# Substitutions in a nanobody against a YchJ-like protein

The target is a bacterial YchJ-like middle NTF2-like domain-containing protein.

Target sequence: MLTEPCPCQSKKNYQDCCQRYHKDPSKVPTTEHLLRARYTAFVYKLPNFIKQTMIEPALKAYDENFILHSPAQWKSLRILNKDKGGEFDNEGTIQFIVTCLETKESTKPFSVKENSLFKRINGFWVYEKALSIENNPISN

Starting nanobody, numbered sequentially along the chain: EVQLVESGGGVVQPGGSLRLSCVASRITYPILFWAWYRQTPGNQRDWLATIFLRGATGYADSVKGRFTVSRDNAKNTVYLQMNSLRPEDTALYYCRDLLFDYWGQGTLVTVSS

Backbone model:
């Protein structure tokens, strides 16, 4: 895990990528770093990081047991667009696609496209809500 | 503005069974992730089960082996088969579109002798 490529597909090893943020969420500098760290936390089933990086209304949807018991196999993250969310911003959005298999044995993936809103609260980047979601989007 | 409507709640004796249904309307694509939750007074909603579009499932430990989630994609419906019911299963039961965070109104299950 530590010396393996980070699941977020940054081309860095986990220990040099998302692990630092899993150890200390306050070090997340941008919305892109947060998105990658949250995605990797779903892959590695790290519910505490997921909970700590949410606010309402998203936070009421948090469920540790769902995260730990989901059969989902997260395969890829692709960032499509970003608006604000830099080191000096206090909010930002990211449009992205994740691809998943329902189980390890599945051969037919599905994908979800989301436009997520992030805020900087007390110096910490957090996920607030999805502005839009599309399942199995069709690429043109 | 998906609308979710639960049904099938009621009163049952300990050891009994109930089958809950939840129908989605105003949708243009099948729900990817259906989930069932329950809530007792004064407590947060507890996740019970999830079912994916093609039938993969996950369960909370408290209900595994007693509850079975299933779906009928042609009817835009998710089901929760509840067996071996106990008084502690008394709760308001909700279905949820987990991805879009739509909730039903809830259906009450009371397990008492």
């Amino acid at each position: 895990m530590l010396t393996e490529p980070c699941p977020c597909q940054s081309k860095k090893n986990y220990q040099d990528c998302c692990q630092r943020y899993h150890k200390d969420p306050s070090k997340v500098p941008t919305t892109e770093h947060l998105l990658r760290a949250r995605y990797t936390a779903f892959v590695y089933k790290l519910p505490n990081f997921i909970k700590q990086t949410m606010i309402e209304p998203a936070l009421k949807a948090y469920d540790e047991n769902f995260i730990l018991h989901s059969p989902a196999q997260w395969k890829s993250l692709r960032i499509l667009n970003k608006d604000k969310g830099g080191e000096f911003d206090n909010e930002g959005t990211i449009q992205f696609i994740v691809t998943c298999l329902e189980t390890k044995e599945s051969t037919k993936p599905f994908s979800v496209k989301e436009n997520s809103l992030f805020k900087r609260i007390n110096g910490f980047w957090v996920y607030e809500k999805a502005l839009s979601i599309e399942n199995n989007p069709i690429s043109n | 503005e998906v609308q979710l409507v639960e049904s099938g709640g009621g009163v049952v004796q300990p050891g009994g069974s109930l089958r809950l249904s939840c129908v989605a309307s105003r949708i243009t694509y099948p729900i990817l992730f259906w989930a069932w939750y329950r809530q007792t007074p004064g407590n947060q909603r507890d996740w019970l089960a999830t079912i994916f579009l093609r039938g993969a499932t996950g369960y909370a430990d408290s209900v595994k082996g007693r509850f079975t989630v299933s779906r009928d994609n042609a009817k835009n419906t998710v089901y929760l088969q509840m067996n071996s019911l106990r008084p502690e299963d008394t709760a308001l039961y909700y279905c949820r579109d987990l991805l879009f965070d739509y909730w039903g109104q809830g259906t009450l299950v009371t397990v008492s002798s």

All structures, and all gains, losses and neutral effects described here, are computed rather than measured.

## Trial 1: Phe100 to Arg

Phe100, in the nanobody's CDR3, rests against the target's Ile133. With Arg in its place, predicted binding is essentially unchanged, and Phe stays. The arginine gives up Ile133 and hydrogen-bonds to the target's Asn135, while the nanobody's Leu53 loses a backbone hydrogen bond to target Glu102. Gain and losses may roughly cancel.

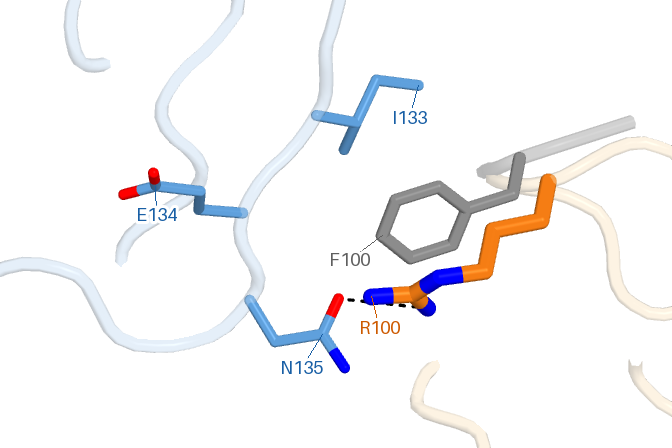
Phe100 to Arg, with the old side chain in gray, the new one in orange and target residues Ile133, Glu134 and Asn135 in blue. Only one of the repeated predictions is pictured each time, with dashes for its possible hydrogen bonds; the discussion ignores those that don't recur across predictions.

## Trial 2: Thr57 to Ser

Thr57, in CDR2, only grazes the target's Pro71. Removing its methyl group is predicted to be harmless but brings no clear gain, so Thr is retained. Serine makes the same marginal contact, and the nanobody's Ala56 now meets Pro71. The methyl group appears to contribute little.

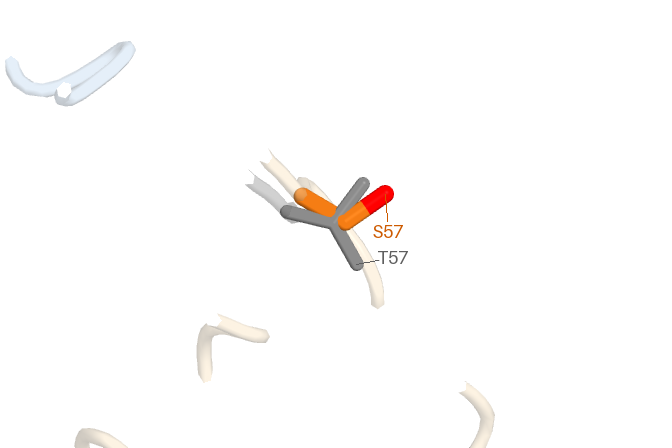
Thr57 to Ser, with no target residue near enough to be drawn.

## Trial 3: Gly58 to Ser

Gly58, also in CDR2, makes faint contact with the target's His69. Serine here increases predicted affinity, and this variant becomes the best design so far. The new residue brushes both His69 and Pro71. Such light contacts do not explain the gain, although replacing a flexible glycine may steady the backbone.

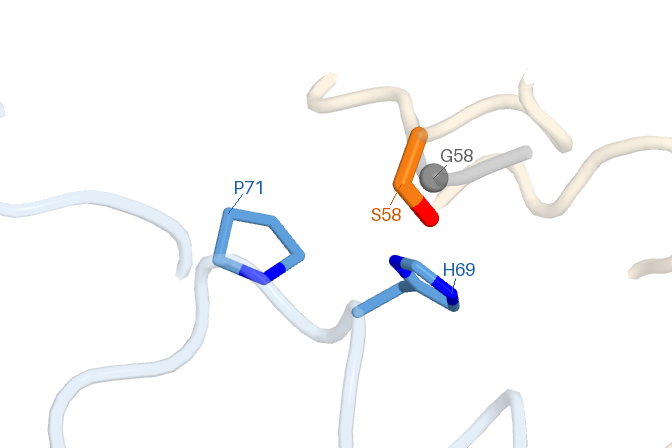
Gly58 to Ser, beside the target's His69 and Pro71.

## Trial 4: Phe52 to Leu

In the best design so far, CDR2's Phe52 lies against the target's Phe66, Pro71, Ala72, Glu102 and Phe110. On its substitution by Leu, predicted binding is greatly improved, and the change is carried forward.

Leucine keeps Pro71, Ala72 and Glu102 but leaves both phenylalanines. Meanwhile the nanobody's Phe33 gains the target's Ala72 and Trp74, and its Ala56 gains Pro71. The smaller side chain probably lets its neighbors settle closer to the target, so a residue that touches less can still make a better interface.

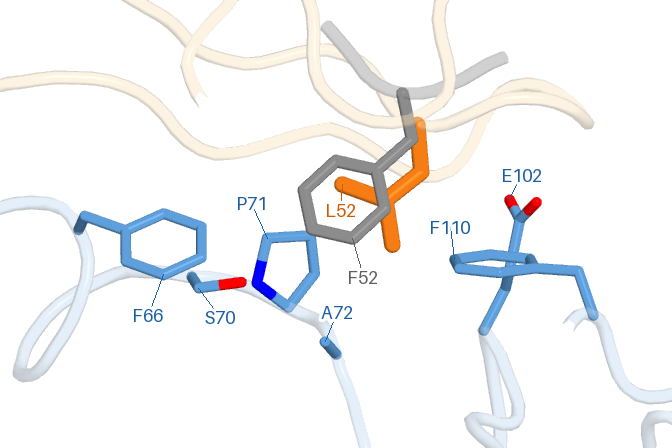
Phe52 to Leu, among the target's Phe66, Pro71, Ala72, Glu102 and Phe110.

## Trial 5: Arg54 to Tyr

Arg54, in CDR2, lies along the target's Glu102 and Lys108. Its backbone hydrogen-bonds to Glu102, and it also bonds to the backbone of Lys108. Tyrosine is predicted to be helpful, and joins Leu52 and Ser58 in the best design so far.

The bond to Lys108 disappears, but the other contacts persist and the ring also reaches the target's Phe110. A broad aromatic face likely suits both Phe110 and the hydrocarbon portions of the two charged side chains.

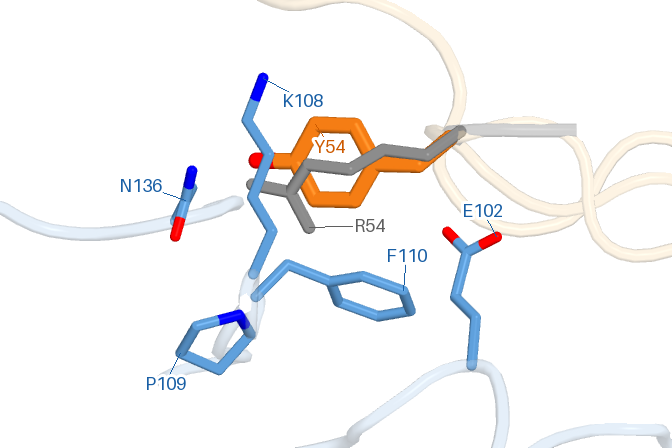
Arg54 to Tyr, near the target's Glu102, Lys108 and Phe110.

## Trial 6: Leu53 to Ala

CDR2's Leu53 touches the target's Phe110 and makes a backbone hydrogen bond to Glu102. When it is shortened to Ala, predicted affinity decreases sharply, so Leu stays. The hydrogen bond survives, but the Phe110 contact goes, as does that between nanobody Phe33 and target Ala72. A methyl group seems too short to complete this hydrophobic cluster.

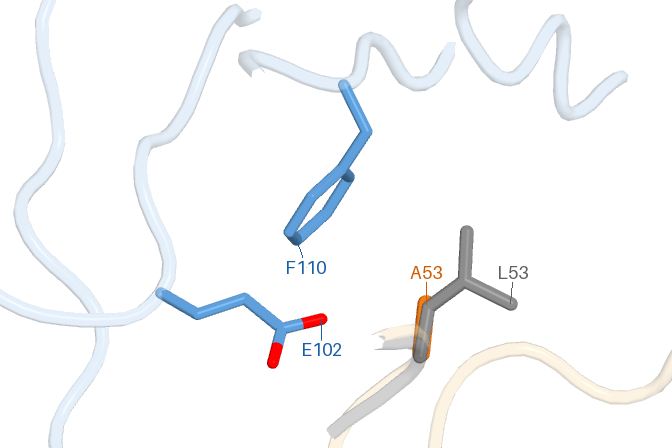
Leu53 to Ala, beside the target's Glu102 and Phe110.

## Trial 7: Ala56 to Asn

Ala56, in CDR2, sits against the target's Pro71 and Glu102, bonding to the latter through its backbone. Asn is predicted to be very harmful and is not adopted. It adds a hydrogen bond to the backbone of Glu102 but loses Pro71. The larger polar group probably fits poorly in a snug space, and the extra bond does not compensate.

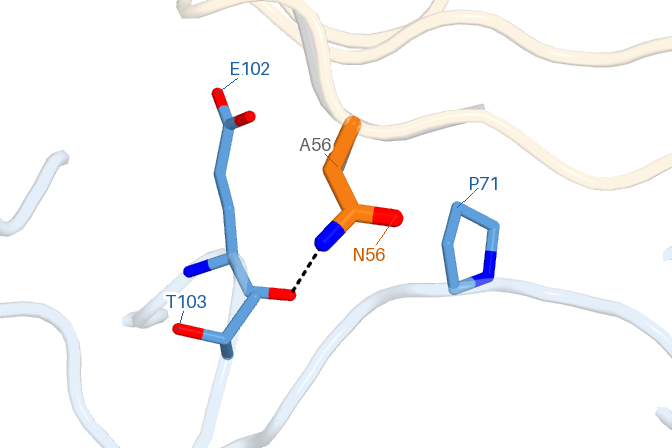
Ala56 to Asn, near the target's Pro71, Glu102 and Thr103.

## Trial 8: Tyr54 to Glu

The nanobody's Tyr54 spans the target's Glu102, Lys108 and Phe110, with a backbone hydrogen bond to Glu102. With Glu here, predicted binding is strongly reduced, and Tyr is kept. Only the Glu102 contacts remain, and the neighboring Leu53 also comes away from Phe110. Losing the ring is a likely cause, perhaps compounded by placing a negative charge beside Glu102.

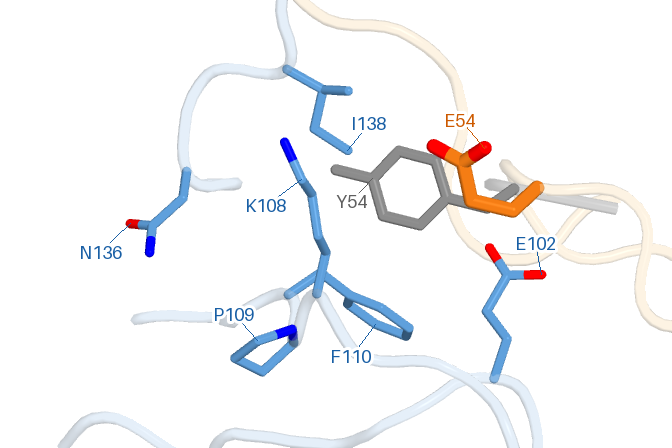
Tyr54 to Glu, near the target's Glu102, Lys108 and Phe110.

## Trial 9: Leu32 to Tyr

Leu32, in CDR1, contacts the target's Phe110 and Asn135. Substituting Tyr decreases predicted affinity, leaving the best design so far as it was. Tyrosine retains both partners, yet the nanobody's Leu53 and Tyr54 each lose Phe110. The bulkier residue may crowd out its neighbors on a surface they share.

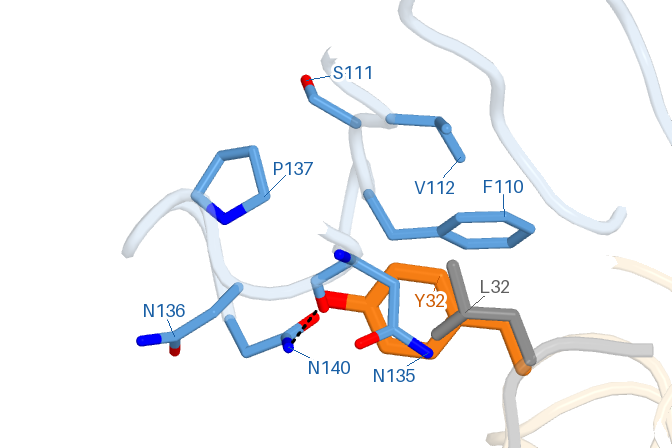
Leu32 to Tyr, beside the target's Phe110, Val112 and Asn135.

## Trial 10: Leu99 to Ile

CDR3's Leu99 nestles against Val112 and Ile133, both on strands of the target. Its isomer Ile leaves predicted binding about the same, and Leu remains. Isoleucine keeps Val112 but no longer reaches Ile133. This patch apparently tolerates a change of branching when size and hydrophobicity are preserved.

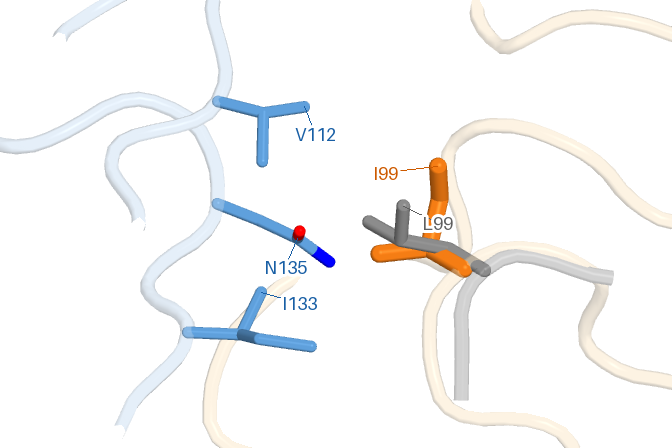
Leu99 to Ile, near the target's Val112, Ile133 and Asn135.

## Trial 11: Tyr54 to Asp

Aspartate now replaces the nanobody ring that covers the target's Glu102, Lys108 and Phe110. Predicted affinity decreases steeply, and the substitution is discarded. The variant cannot be placed on the target with confidence, so its contacts are unknown. As with Glu, the missing ring and an acidic group near Glu102 are plausible causes.

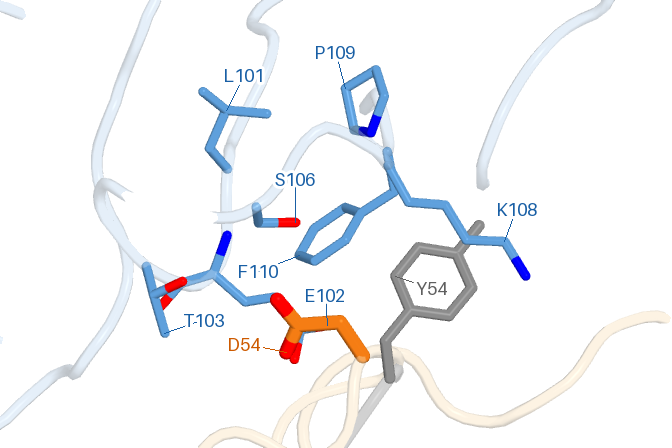
Tyr54 to Asp, laid onto the earlier design's pose near the target's Glu102, Lys108 and Phe110.

## Trial 12: Leu52 to Phe

The nanobody's Leu52 touches the target's Pro71, Ala72 and Glu102. Restoring the original Phe, now with Tyr54 present, is predicted to be harmful, so Leu stays.

The ring regains target Phe110, nanobody Pro30 forms a backbone hydrogen bond to target Asn135, and nanobody Ser58 rests against target His69. However, the nanobody's Phe33 loses Ala72 and Trp74, and its Leu53 loses Phe110. This mirrors trial 4 and supports the idea that a ring at position 52 obstructs its neighbors.

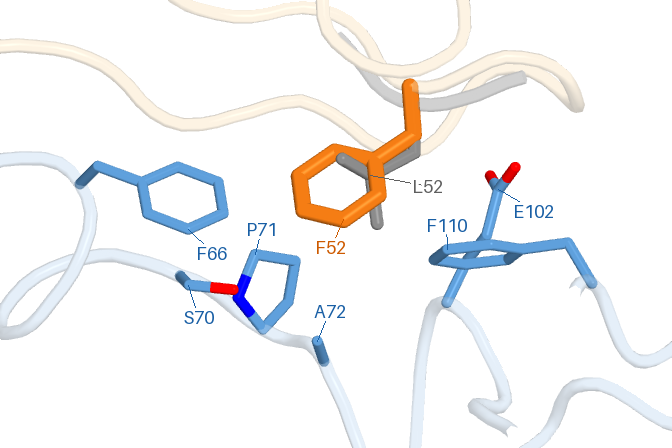
Leu52 to Phe, among the target's Pro71, Ala72, Glu102 and Phe110.

## Trial 13: Ser58 to Lys

In the best design so far, the nanobody's Ser58 hydrogen-bonds to the backbone of the target's His69. Predicted binding is much reduced with Lys, which is not retained. Lysine lies against His69 and Pro71 but lacks the bond. A short hydroxyl-bearing side chain probably fits here better than a long, charged one.

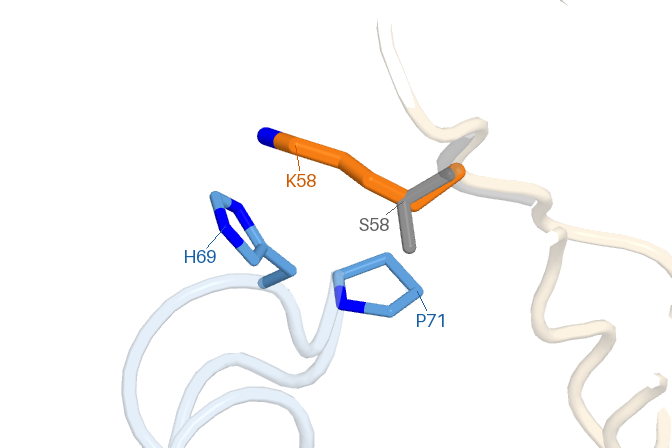
Ser58 to Lys, beside the target's His69 and Pro71.

## Trial 14: Leu53 to Phe

This trial enlarges the nanobody's Leu53, which touches target Phe110 and bonds through its backbone to Glu102. The result is a large decrease in predicted affinity, and Leu is kept. As with Ala, the hydrogen bond persists while the Phe110 contact is lost, and nanobody Phe33 leaves target Ala72. Since smaller and larger side chains both fare badly, leucine's shape seems to matter beyond its hydrophobicity.

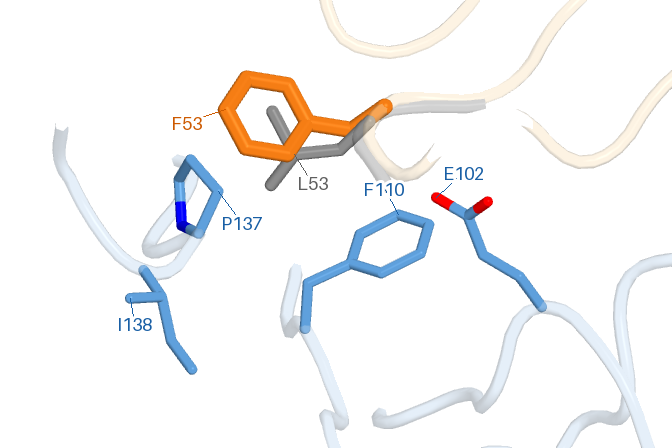
Leu53 to Phe, near the target's Glu102 and Phe110.

## Trial 15: Tyr54 to Gly

Glycine removes the nanobody side chain that lies across the target's Glu102, Lys108 and Phe110. The substitution is predicted to be severely harmful and is set aside. Position 54 keeps only its backbone bond to Glu102, and the adjacent Leu53 loses both its own bond and its Phe110 contact.

Glycine is uncharged, so repulsion cannot account for every loss at this position. The variants together suggest a need for a large side chain that reaches Lys108 and supports the loop.

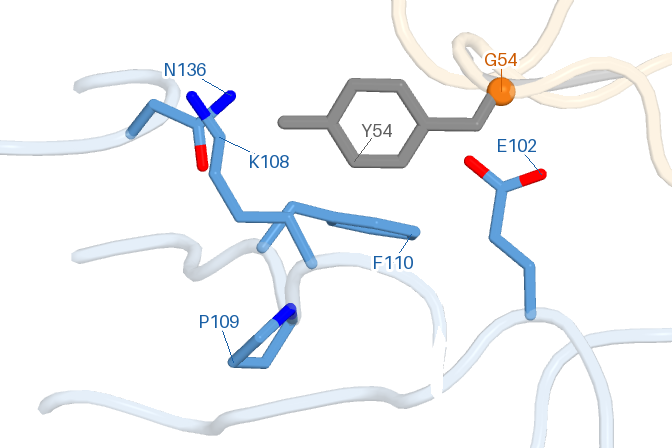
Tyr54 to Gly, near the target's Glu102, Lys108 and Phe110.

## Trial 16: Leu99 to Phe

The nanobody's Leu99, in contact with the target's Val112 and Ile133, is exchanged for Phe. Predicted binding is reduced, and Leu stays. The ring touches the same residues, so the contacts offer no explanation. Given that Ile is tolerated, the site may prefer a compact aliphatic group.

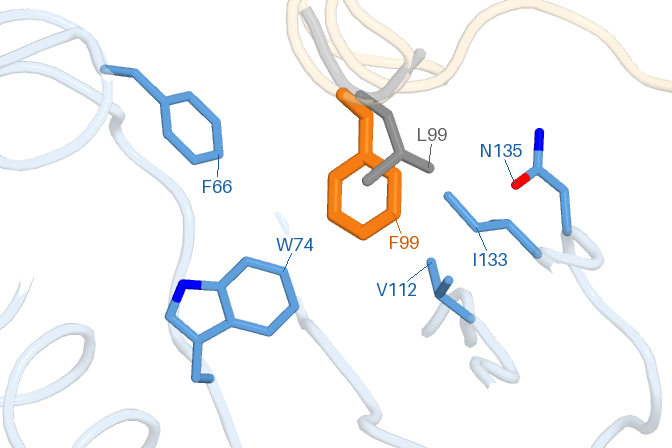
Leu99 to Phe, among the target's Phe66, Trp74, Val112 and Ile133.

## The final design

The best design overall comes from trial 5 and combines Phe52 to Leu, Arg54 to Tyr and Gly58 to Ser. Its predicted binding is greatly improved over the starting nanobody, and its interface is modelled with confidence.

Final sequence: EVQLVESGGGVVQPGGSLRLSCVASRITYPILFWAWYRQTPGNQRDWLATILLYGATSYADSVKGRFTVSRDNAKNTVYLQMNSLRPEDTALYYCRDLLFDYWGQGTLVTVSS

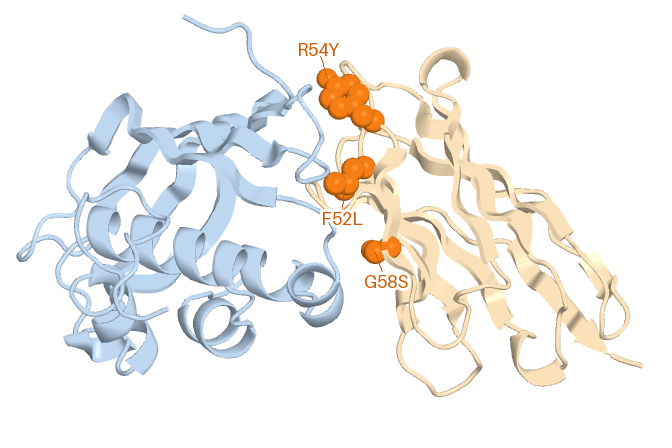
The final complex, with the target in pale blue, the nanobody in pale orange and the substituted side chains as orange spheres.

## What this target wants from a binder

The predictions favor a closely fitted hydrophobic cluster around the target's Phe110, built from the nanobody's Leu32, Phe33, Leu53 and Tyr54. Beside it, the backbone of nanobody residues 53 to 56 hydrogen-bonds to target Glu102. Within CDR2, the preferred side chains are leucines at 52 and 53, a large aromatic at 54, a small nonpolar residue at 56 and a serine at 58 that can bond to the backbone of target His69.

CDR3 appears more tolerant, accepting Leu or Ile at 99 and Phe or Arg at 100. The final model also places nanobody Tyr29 against target Asn135 and Asn136, Trp47 against Asn65 and His69, and Leu98 against Phe66, while nanobody Tyr37 and Arg96 make polar contacts with target Asp63. These positions are untested.

The predictions disfavor the aromatic rings tried at nanobody positions 32, 52, 53 and 99, as well as Ala at 53, acidic residues or Gly at 54, Asn at 56 and Lys at 58. Above all, they favor side chains that fill their own space while leaving their neighbors room to reach the target.